# Reshaping a nanobody against an Algibacter DUF4760 protein

A helical glutamine, able both to donate and to accept hydrogen bonds, lies at the heart of this site on the target, a DUF4760 domain-containing protein from Algibacter. All structures and changes in binding described here come from computation, not measurement.

Target sequence: MGTYWLITAIILGAIFTYLNNQKKFVDSFYKNLTDEQLYKETIIILNKILALHDKNSDFIYSGLEDYDDLKQTISVYKESLIKYNFETILKLRSDFAPTGLFQELSIQNEWTEAYTELVDKFNIIYNTIEERLKNYS

Starting nanobody: QVQLVETGGGLVQPGGSLKLSCAASGSIVSDYASGWYRQAPGKQRELVATMLTSGIAISEDSVKGRFTISRDNAKNTVYLQMNSLKPEDTAVYYCNALITTPRLTHYWGQGTQVTVSS

Here is the predicted structure of the unmutated complex.
């Protein structure tokens, strides 16, 4: 009984350490990107989201009318991100929030596994940009 | 609020040209993205062209080389120049304004009919 508890605790400790080191590595990678690279990474996320849809995709709960609305919206987001517009970063944070545009699209169009990866990347990008804006003031 | 009024629709022969206008009021047309959509009877509405805030014009593949969106800031108006018109271009044409921040907001005109027939 005591031996199994000790072995379990060691395994859980090793898993926690591994996961924490992976998080630290990913965070460090994004923290070393330039502002240009962070905004470019955000554009890559948007291109991936667009590529997950077509004219037959379901938009009924998203607030978008159809695929062409998504396409036009993404084009406008990308234009503003090329200019480092932080208001678009704030809008994207709400799009990735619970019941936001991208979460609703992921559920309706069955890409929730991809959504998890994309939101995690965006959250790191957002936190990095936000921290830099605090330091500039 | 942004108000949009389309004009310039009508009947035209195949191969002809037509220029649509979308006059905006309650807003400055260069502060947001503008677009043209069309909807033929029994079909889904489709994007035709987009004018980004910077003045970059994008024509969709279905009309690339034939339709051109442009903007006149002094007249607060967006245009769609349609050349080499085909019967397949017959539709109601709508202009829109798209504001993405802080909230996604769409404004639509009432539409103008374009009919391409001999």
């Amino acid at each position: 009984m005591g031996t199994y508890w000790l072995i379990t605790a060691i395994i859980l400790g090793a898993i926690f350490t591994y996961l924490n080191n992976q998080k630290k590595f990913v965070d460090s990678f994004y923290k070393n990107l330039t502002d240009e690279q962070l905004y470019k990474e955000t554009i890559i996320i948007l291109n991936k989201i667009l590529a997950l849809h077509d004219k037959n995709s379901d938009f009924i709960y998203s607030g978008l009318e159809d695929y062409d609305d998504l396409k036009q919206t993404i084009s406008v987001y990308k234009e503003s991100l090329i200019k480092y517009n932080f208001e678009t970063i704030l809008k994207l944070r709400s799009d990735f929030a619970p019941t936001g545009l991208f979460q609703e699209l992921s559920i309706q169009n069955e890409w929730t596994e991809a959504y998890t990866e994309l939101v995690d990347k965006f959250n790191i990008i957002y936190n990095t940009i936000e921290e830099r804006l605090k330091n500039y003031s | 609020q942004v108000q949009l009024v389309e004009t310039g629709g009508g009947l035209v022969q195949p191969g002809g040209s037509l220029k649509l206008s979308c006059a905006a009021s309650g807003s400055i047309v260069s502060d947001y993205a503008s677009g043209w959509y069309r909807q033929a009877p029994g079909k889904q509405r489709e994007l035709v062209a987009t004018m980004l805030t910077s003045g970059i014009a994008i024509s969709e593949d279905s009309v690339k080389g034939r339709f051109t969106i442009s903007r006149d800031n002094a007249k607060n108006t967006v245009y769609l120049q349609m050349n080499s018109l085909k019967p397949e271009d017959t539709a109601v044409y709508y202009c829109n304004a798209l504001i993405t921040t802080p909230r996604l907001t769409h404004y639509w005109g009432q539409g103008t009919q374009v009919t391409v027939s001999s």

Numbering is sequential along each chain and follows no antibody scheme. In the starting model that glutamine, target Gln72, hydrogen-bonds to binder Tyr37, Thr50 and Asn96. The binder's CDR2 loop meets target Glu79, while CDR3 reaches from target Asp69 across Val76 to Glu87. Each variant is built on the baseline, the best design so far.

Variant 1. The swaps S54G, N96Q and L104F together rank far worse. In the baseline, binder Ser54 hydrogen-bonds to target Glu79 and binder Asn96 to target Gln72, while CDR3's Leu104 only grazes the surface. Glycine removes a hydroxyl, glutamine lengthens the amide's reach, and phenylalanine adds bulk. No reliable bound model emerges, so the new contacts are unknown.

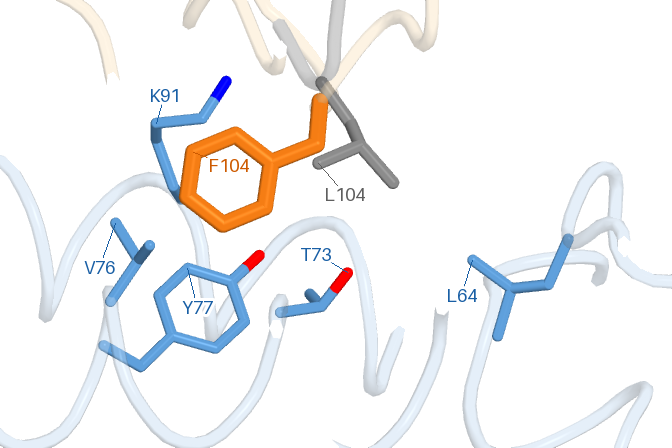
L104F near target Leu64, Thr73, Val76, Tyr77 and Lys91, with the old side chain gray, the new one orange and target residues blue. These views use one predicted model apiece and draw its polar contacts as dashes; the text follows the consensus of the predictions, so the two can differ.

Variant 2. With S54H, L98V and T101V, predicted affinity is much lower. Binder Ser54 again loses the hydroxyl it offered target Glu79. In CDR3, Leu98, which rested against target Gln72 and Thr73, is shortened, and Thr101 turns nonpolar beside target Glu87. Any of these could explain why the complex becomes uncertain.

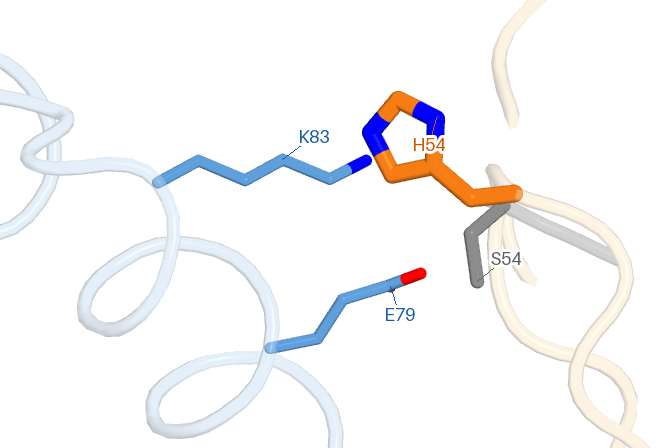
S54H near target Glu79 and Lys83, with the variant superimposed on the baseline pose.

Variant 3. L104A alone is predicted to impair binding severely. Binder Leu104 makes only glancing contact with target Leu64, Thr73 and Lys91, yet trimming it to a methyl group leaves no dependable pose. Such light contacts do not explain so large a loss. The leucine may shield this patch from water or support the shape of CDR3.

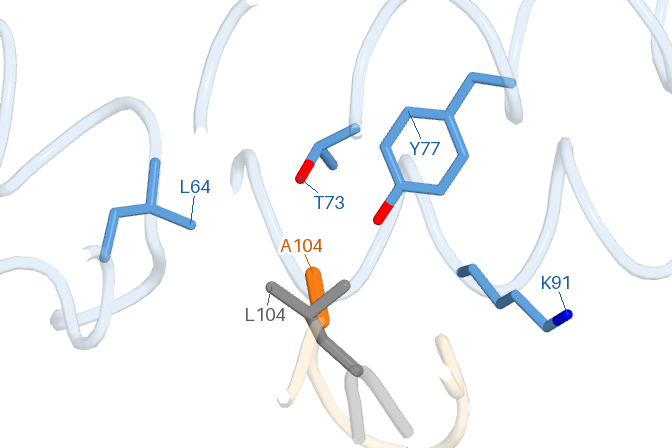
L104A beside target Leu64, Thr73, Tyr77 and Lys91.

Variant 4. Combining G35N, L52S and H106K gives a design that ranks far lower and cannot be placed with confidence. Asparagine adds a side chain where CDR1's Gly35 just reaches target Gln72. Serine removes the hydrocarbon that CDR2's Leu52 lays over target Ser75, Val76 and Glu79. Lysine replaces CDR3's His106, a hydrogen-bond partner of target Asp69, and any benefit from its charge is hidden in the combination.

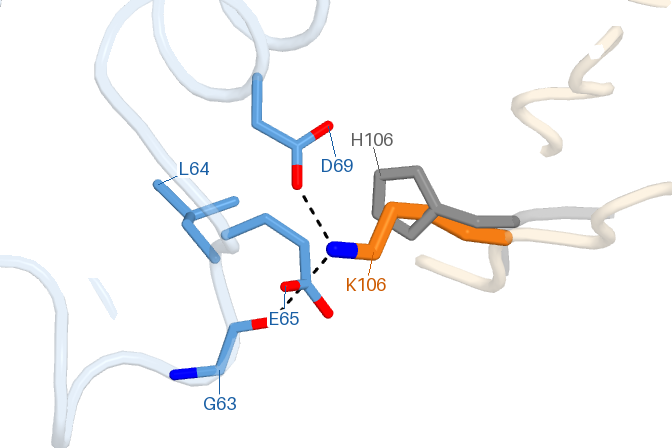
H106K beside target Gly63, Leu64, Glu65 and Asp69.

Variant 5. Predicted affinity is far lower with T50H, N96V and L104S. Binder Thr50 and Asn96 both hydrogen-bond to target Gln72 in the baseline. Histidine may crowd that glutamine, and valine's side chain cannot bond to it. Serine also strips nonpolar bulk from binder position 104. No trustworthy structure separates these effects.

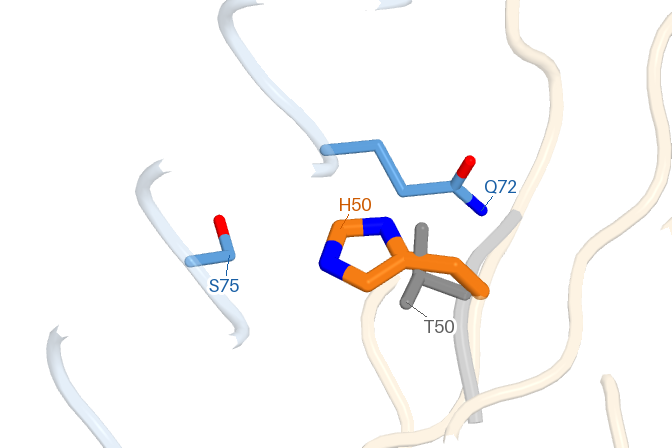
T50H near target Gln72 and Ser75, overlaid on the baseline pose.

Variant 6. The pair N96Y and L104R ranks much worse, and its binding mode is unresolved. A large ring replaces the small binder amide bonded to target Gln72, while a positive charge replaces the leucine near target Leu64 and Lys91. Crowding and charge repulsion are both plausible causes.

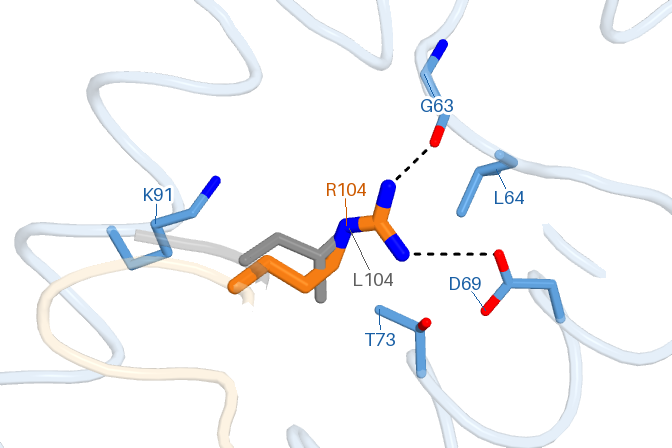
L104R among target Gly63, Leu64, Asp69, Thr73 and Lys91.

Variant 7. The single swap R103S ranks lower, so the starting design remains the baseline. Arginine and serine at this CDR3 position both merely brush target Lys91. Elsewhere, binder Leu98 loses its packing against target Thr73, which suggests an indirect effect through the loop's conformation.

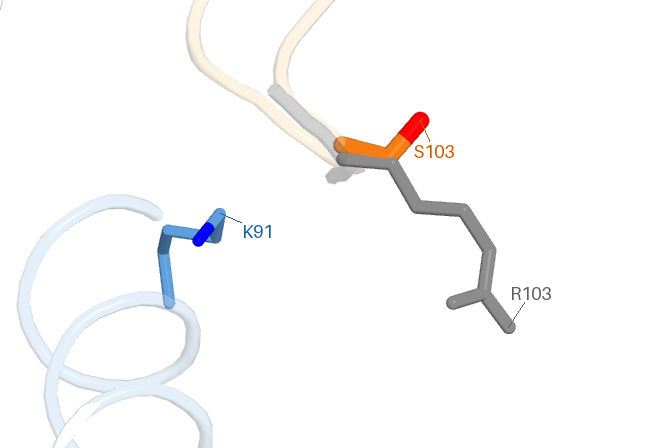
R103S beside target Lys91.

Variant 8. Together, T53S, S54Q and H106R are predicted to improve binding, and all three enter the baseline. Binder Ser53 preserves threonine's hydrogen bonds to target Glu79. Binder Gln54 keeps the backbone bond to that glutamate but trades the side-chain bond for packing. Where binder His106 hydrogen-bonded to and lay against target Asp69, Arg106 keeps the packing, forms a salt bridge, and hydrogen-bonds to the aspartate's backbone and to target Gln72 and Thr73. Framework Tyr37 gains a hydrogen bond and Arg45 a salt bridge to the same aspartate, although binder Leu98 stops packing against target Thr73. Arginine's long reach and branched, charged tip offer a plausible explanation, but the swaps are not tested separately here.

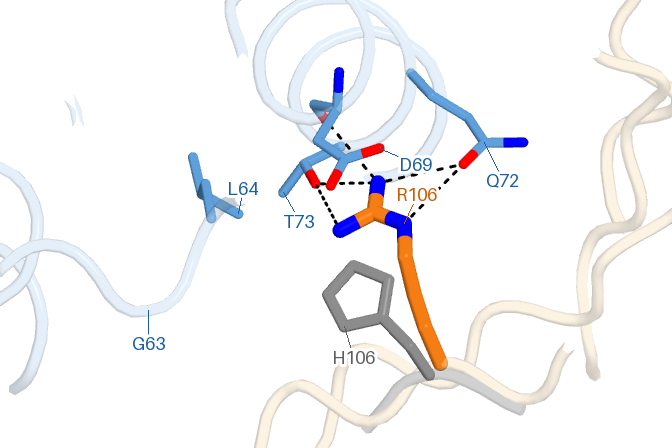
H106R among target Gly63, Leu64, Asp69, Gln72 and Thr73.

Variant 9. R106F makes predicted affinity far lower and leaves no convincing complex. Phenylalanine is large, but its ring supplies neither the salt bridge to target Asp69 nor the hydrogen bonds to target Gln72 and Thr73. Because the swap stands alone, it suggests that this baseline depends on arginine's polar chemistry and that bulk is no substitute.

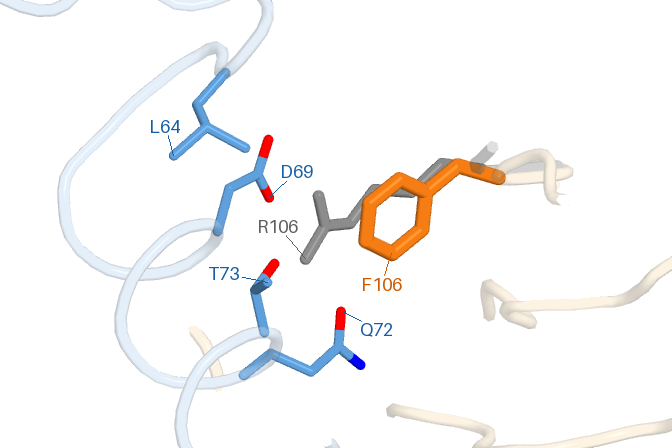
R106F near target Leu64, Asp69, Gln72 and Thr73, superimposed on the baseline pose.

Variant 10. A design carrying S34N, S53P and R106F ranks far worse, with no reliable placement. CDR1's Ser34, at the fringe of target Gln72, is enlarged. Proline removes both the backbone NH and the hydroxyl from binder Ser53, which bonded to target Glu79. Since R106F is already damaging alone, the cost of the other swaps is unknown.

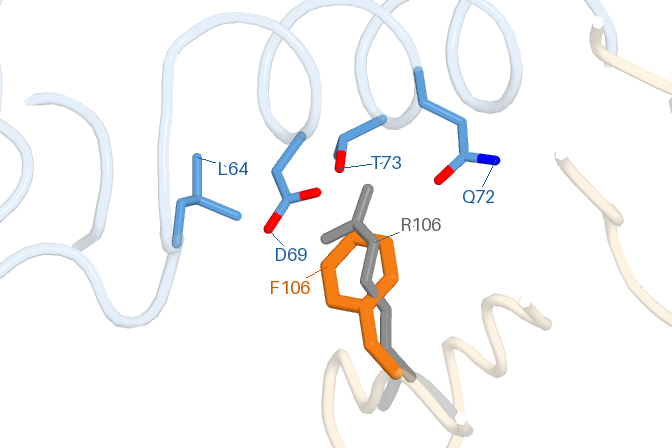
R106F in this variant, overlaid on the baseline pose beside target Leu64, Asp69, Gln72 and Thr73.

Variant 11. Introducing G35H, T50Y and L104Y is predicted to impair binding greatly. In this baseline, binder Gly35 and Thr50 lightly touch target Gln72, and binder Leu104 rests on target Thr73. Aromatic rings may need more room than these positions allow, although the model is too uncertain to locate a clash.

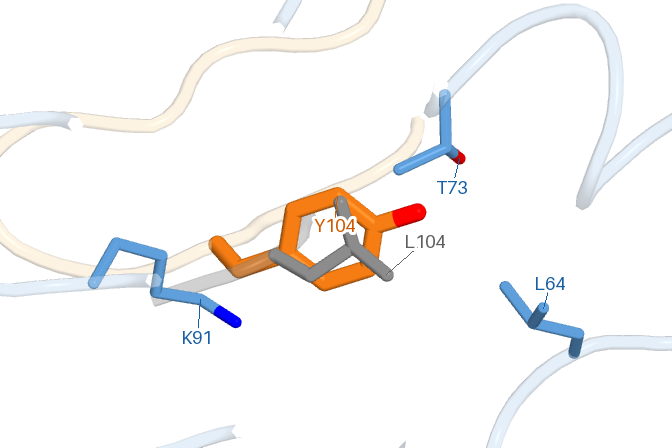
L104Y near target Leu64, Thr73 and Lys91, placed on the baseline pose.

Variant 12. G35L with L52R ranks much lower and yields no credible pose. Leucine could overfill the space between binder position 35 and target Gln72. Arginine at binder position 52 might in principle pair with target Glu79, but it also brings charge to where leucine covered target Ser75 and Val76.

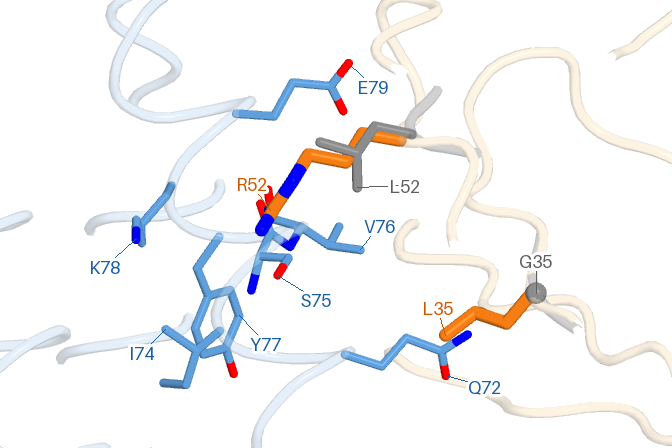
L52R and G35L on the baseline pose, with target Gln72, Ile74, Ser75, Val76, Tyr77, Lys78 and Glu79.

Variant 13. After T101K, R103Y and R106T, predicted affinity is much lower and the bound arrangement is unclear. Lysine replaces a compact binder threonine lying against target Glu87 and Lys91, and tyrosine replaces an arginine that hardly meets the target. Threonine at binder position 106 is uncharged and probably too short to span target Asp69, Gln72 and Thr73, though its share of the loss is not isolated.

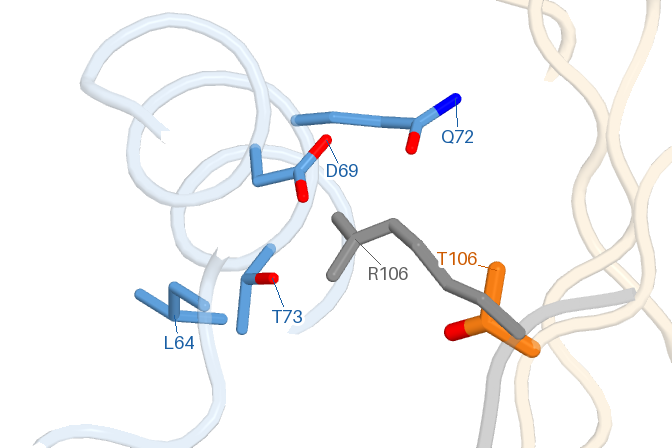
R106T near target Leu64, Asp69, Gln72 and Thr73, overlaid on the baseline pose.

Variant 14. The combination of I56T and R103S ranks better, and both swaps are carried forward. CDR2's Ile56 had no persistent target contact, whereas the smaller, polar Thr56 just reaches target Glu79. Binder position 103 still only brushes target Lys91. These contacts do little to explain the gain. R103S ranked lower alone in variant 7, so the difference may reflect I56T, the changed baseline, or both.

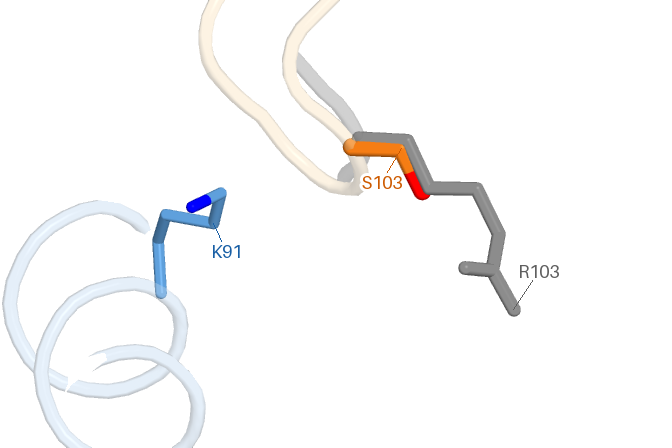
R103S in this variant, beside target Lys91.

Variant 15. With L104I, predicted affinity is higher, and the swap joins the baseline. Leucine packed against target Thr73, while isoleucine also engages target Leu64 and Lys91. Framework Arg45 meanwhile loses its packing with target Glu65. The two side chains are isomers, so shape is the likely cause: branching nearer the backbone seems to fit this patch better.

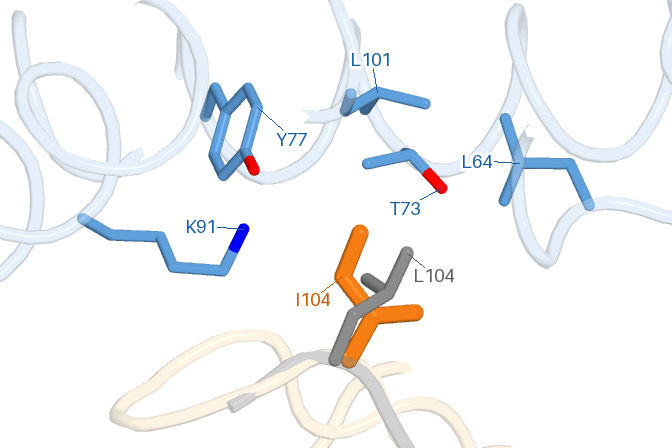
L104I among target Leu64, Thr73, Tyr77, Lys91 and Leu101.

The best design overall is variant 15, which carries T53S, S54Q, I56T, R103S, L104I and H106R. It ranks far better than the start, and its interface is predicted with confidence.

Final nanobody: QVQLVETGGGLVQPGGSLKLSCAASGSIVSDYASGWYRQAPGKQRELVATMLSQGTAISEDSVKGRFTISRDNAKNTVYLQMNSLKPEDTAVYYCNALITTPSITRYWGQGTQVTVSS

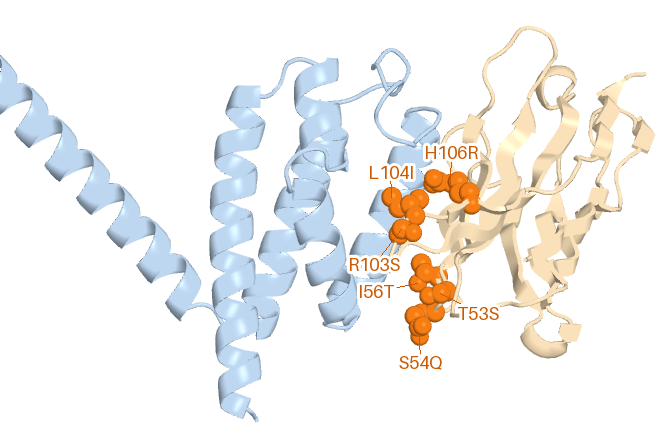
The final complex, with the target pale blue, the binder pale orange and side chains that differ from the start as orange spheres.

The predictions favor a binder that surrounds target Gln72 and Asp69 with polar partners. Binder Arg106 and Tyr37 engage both, and Asn96 bonds to the glutamine. At binder position 104 they favor a branched aliphatic side chain, with isoleucine ahead of leucine. Target Glu79 is held by the backbone of binder positions 53 and 54 and by a small hydroxyl side chain at 53.

Around these, binder Leu52, Leu98 and Thr100 cover target Val76, and binder Thr101 lies against target Glu87 and Lys91. Framework Leu47 meets target Asp68, and framework Glu60 pairs with target Lys71. These roles rest on modelled contacts, since none of the residues is swapped alone.

The clearest things to avoid are alanine at binder position 104 and phenylalanine at 106. Larger side chains at binder positions 35, 50 and 96, and polar replacements for Leu52, also appear disfavored, although that evidence comes only from combined swaps.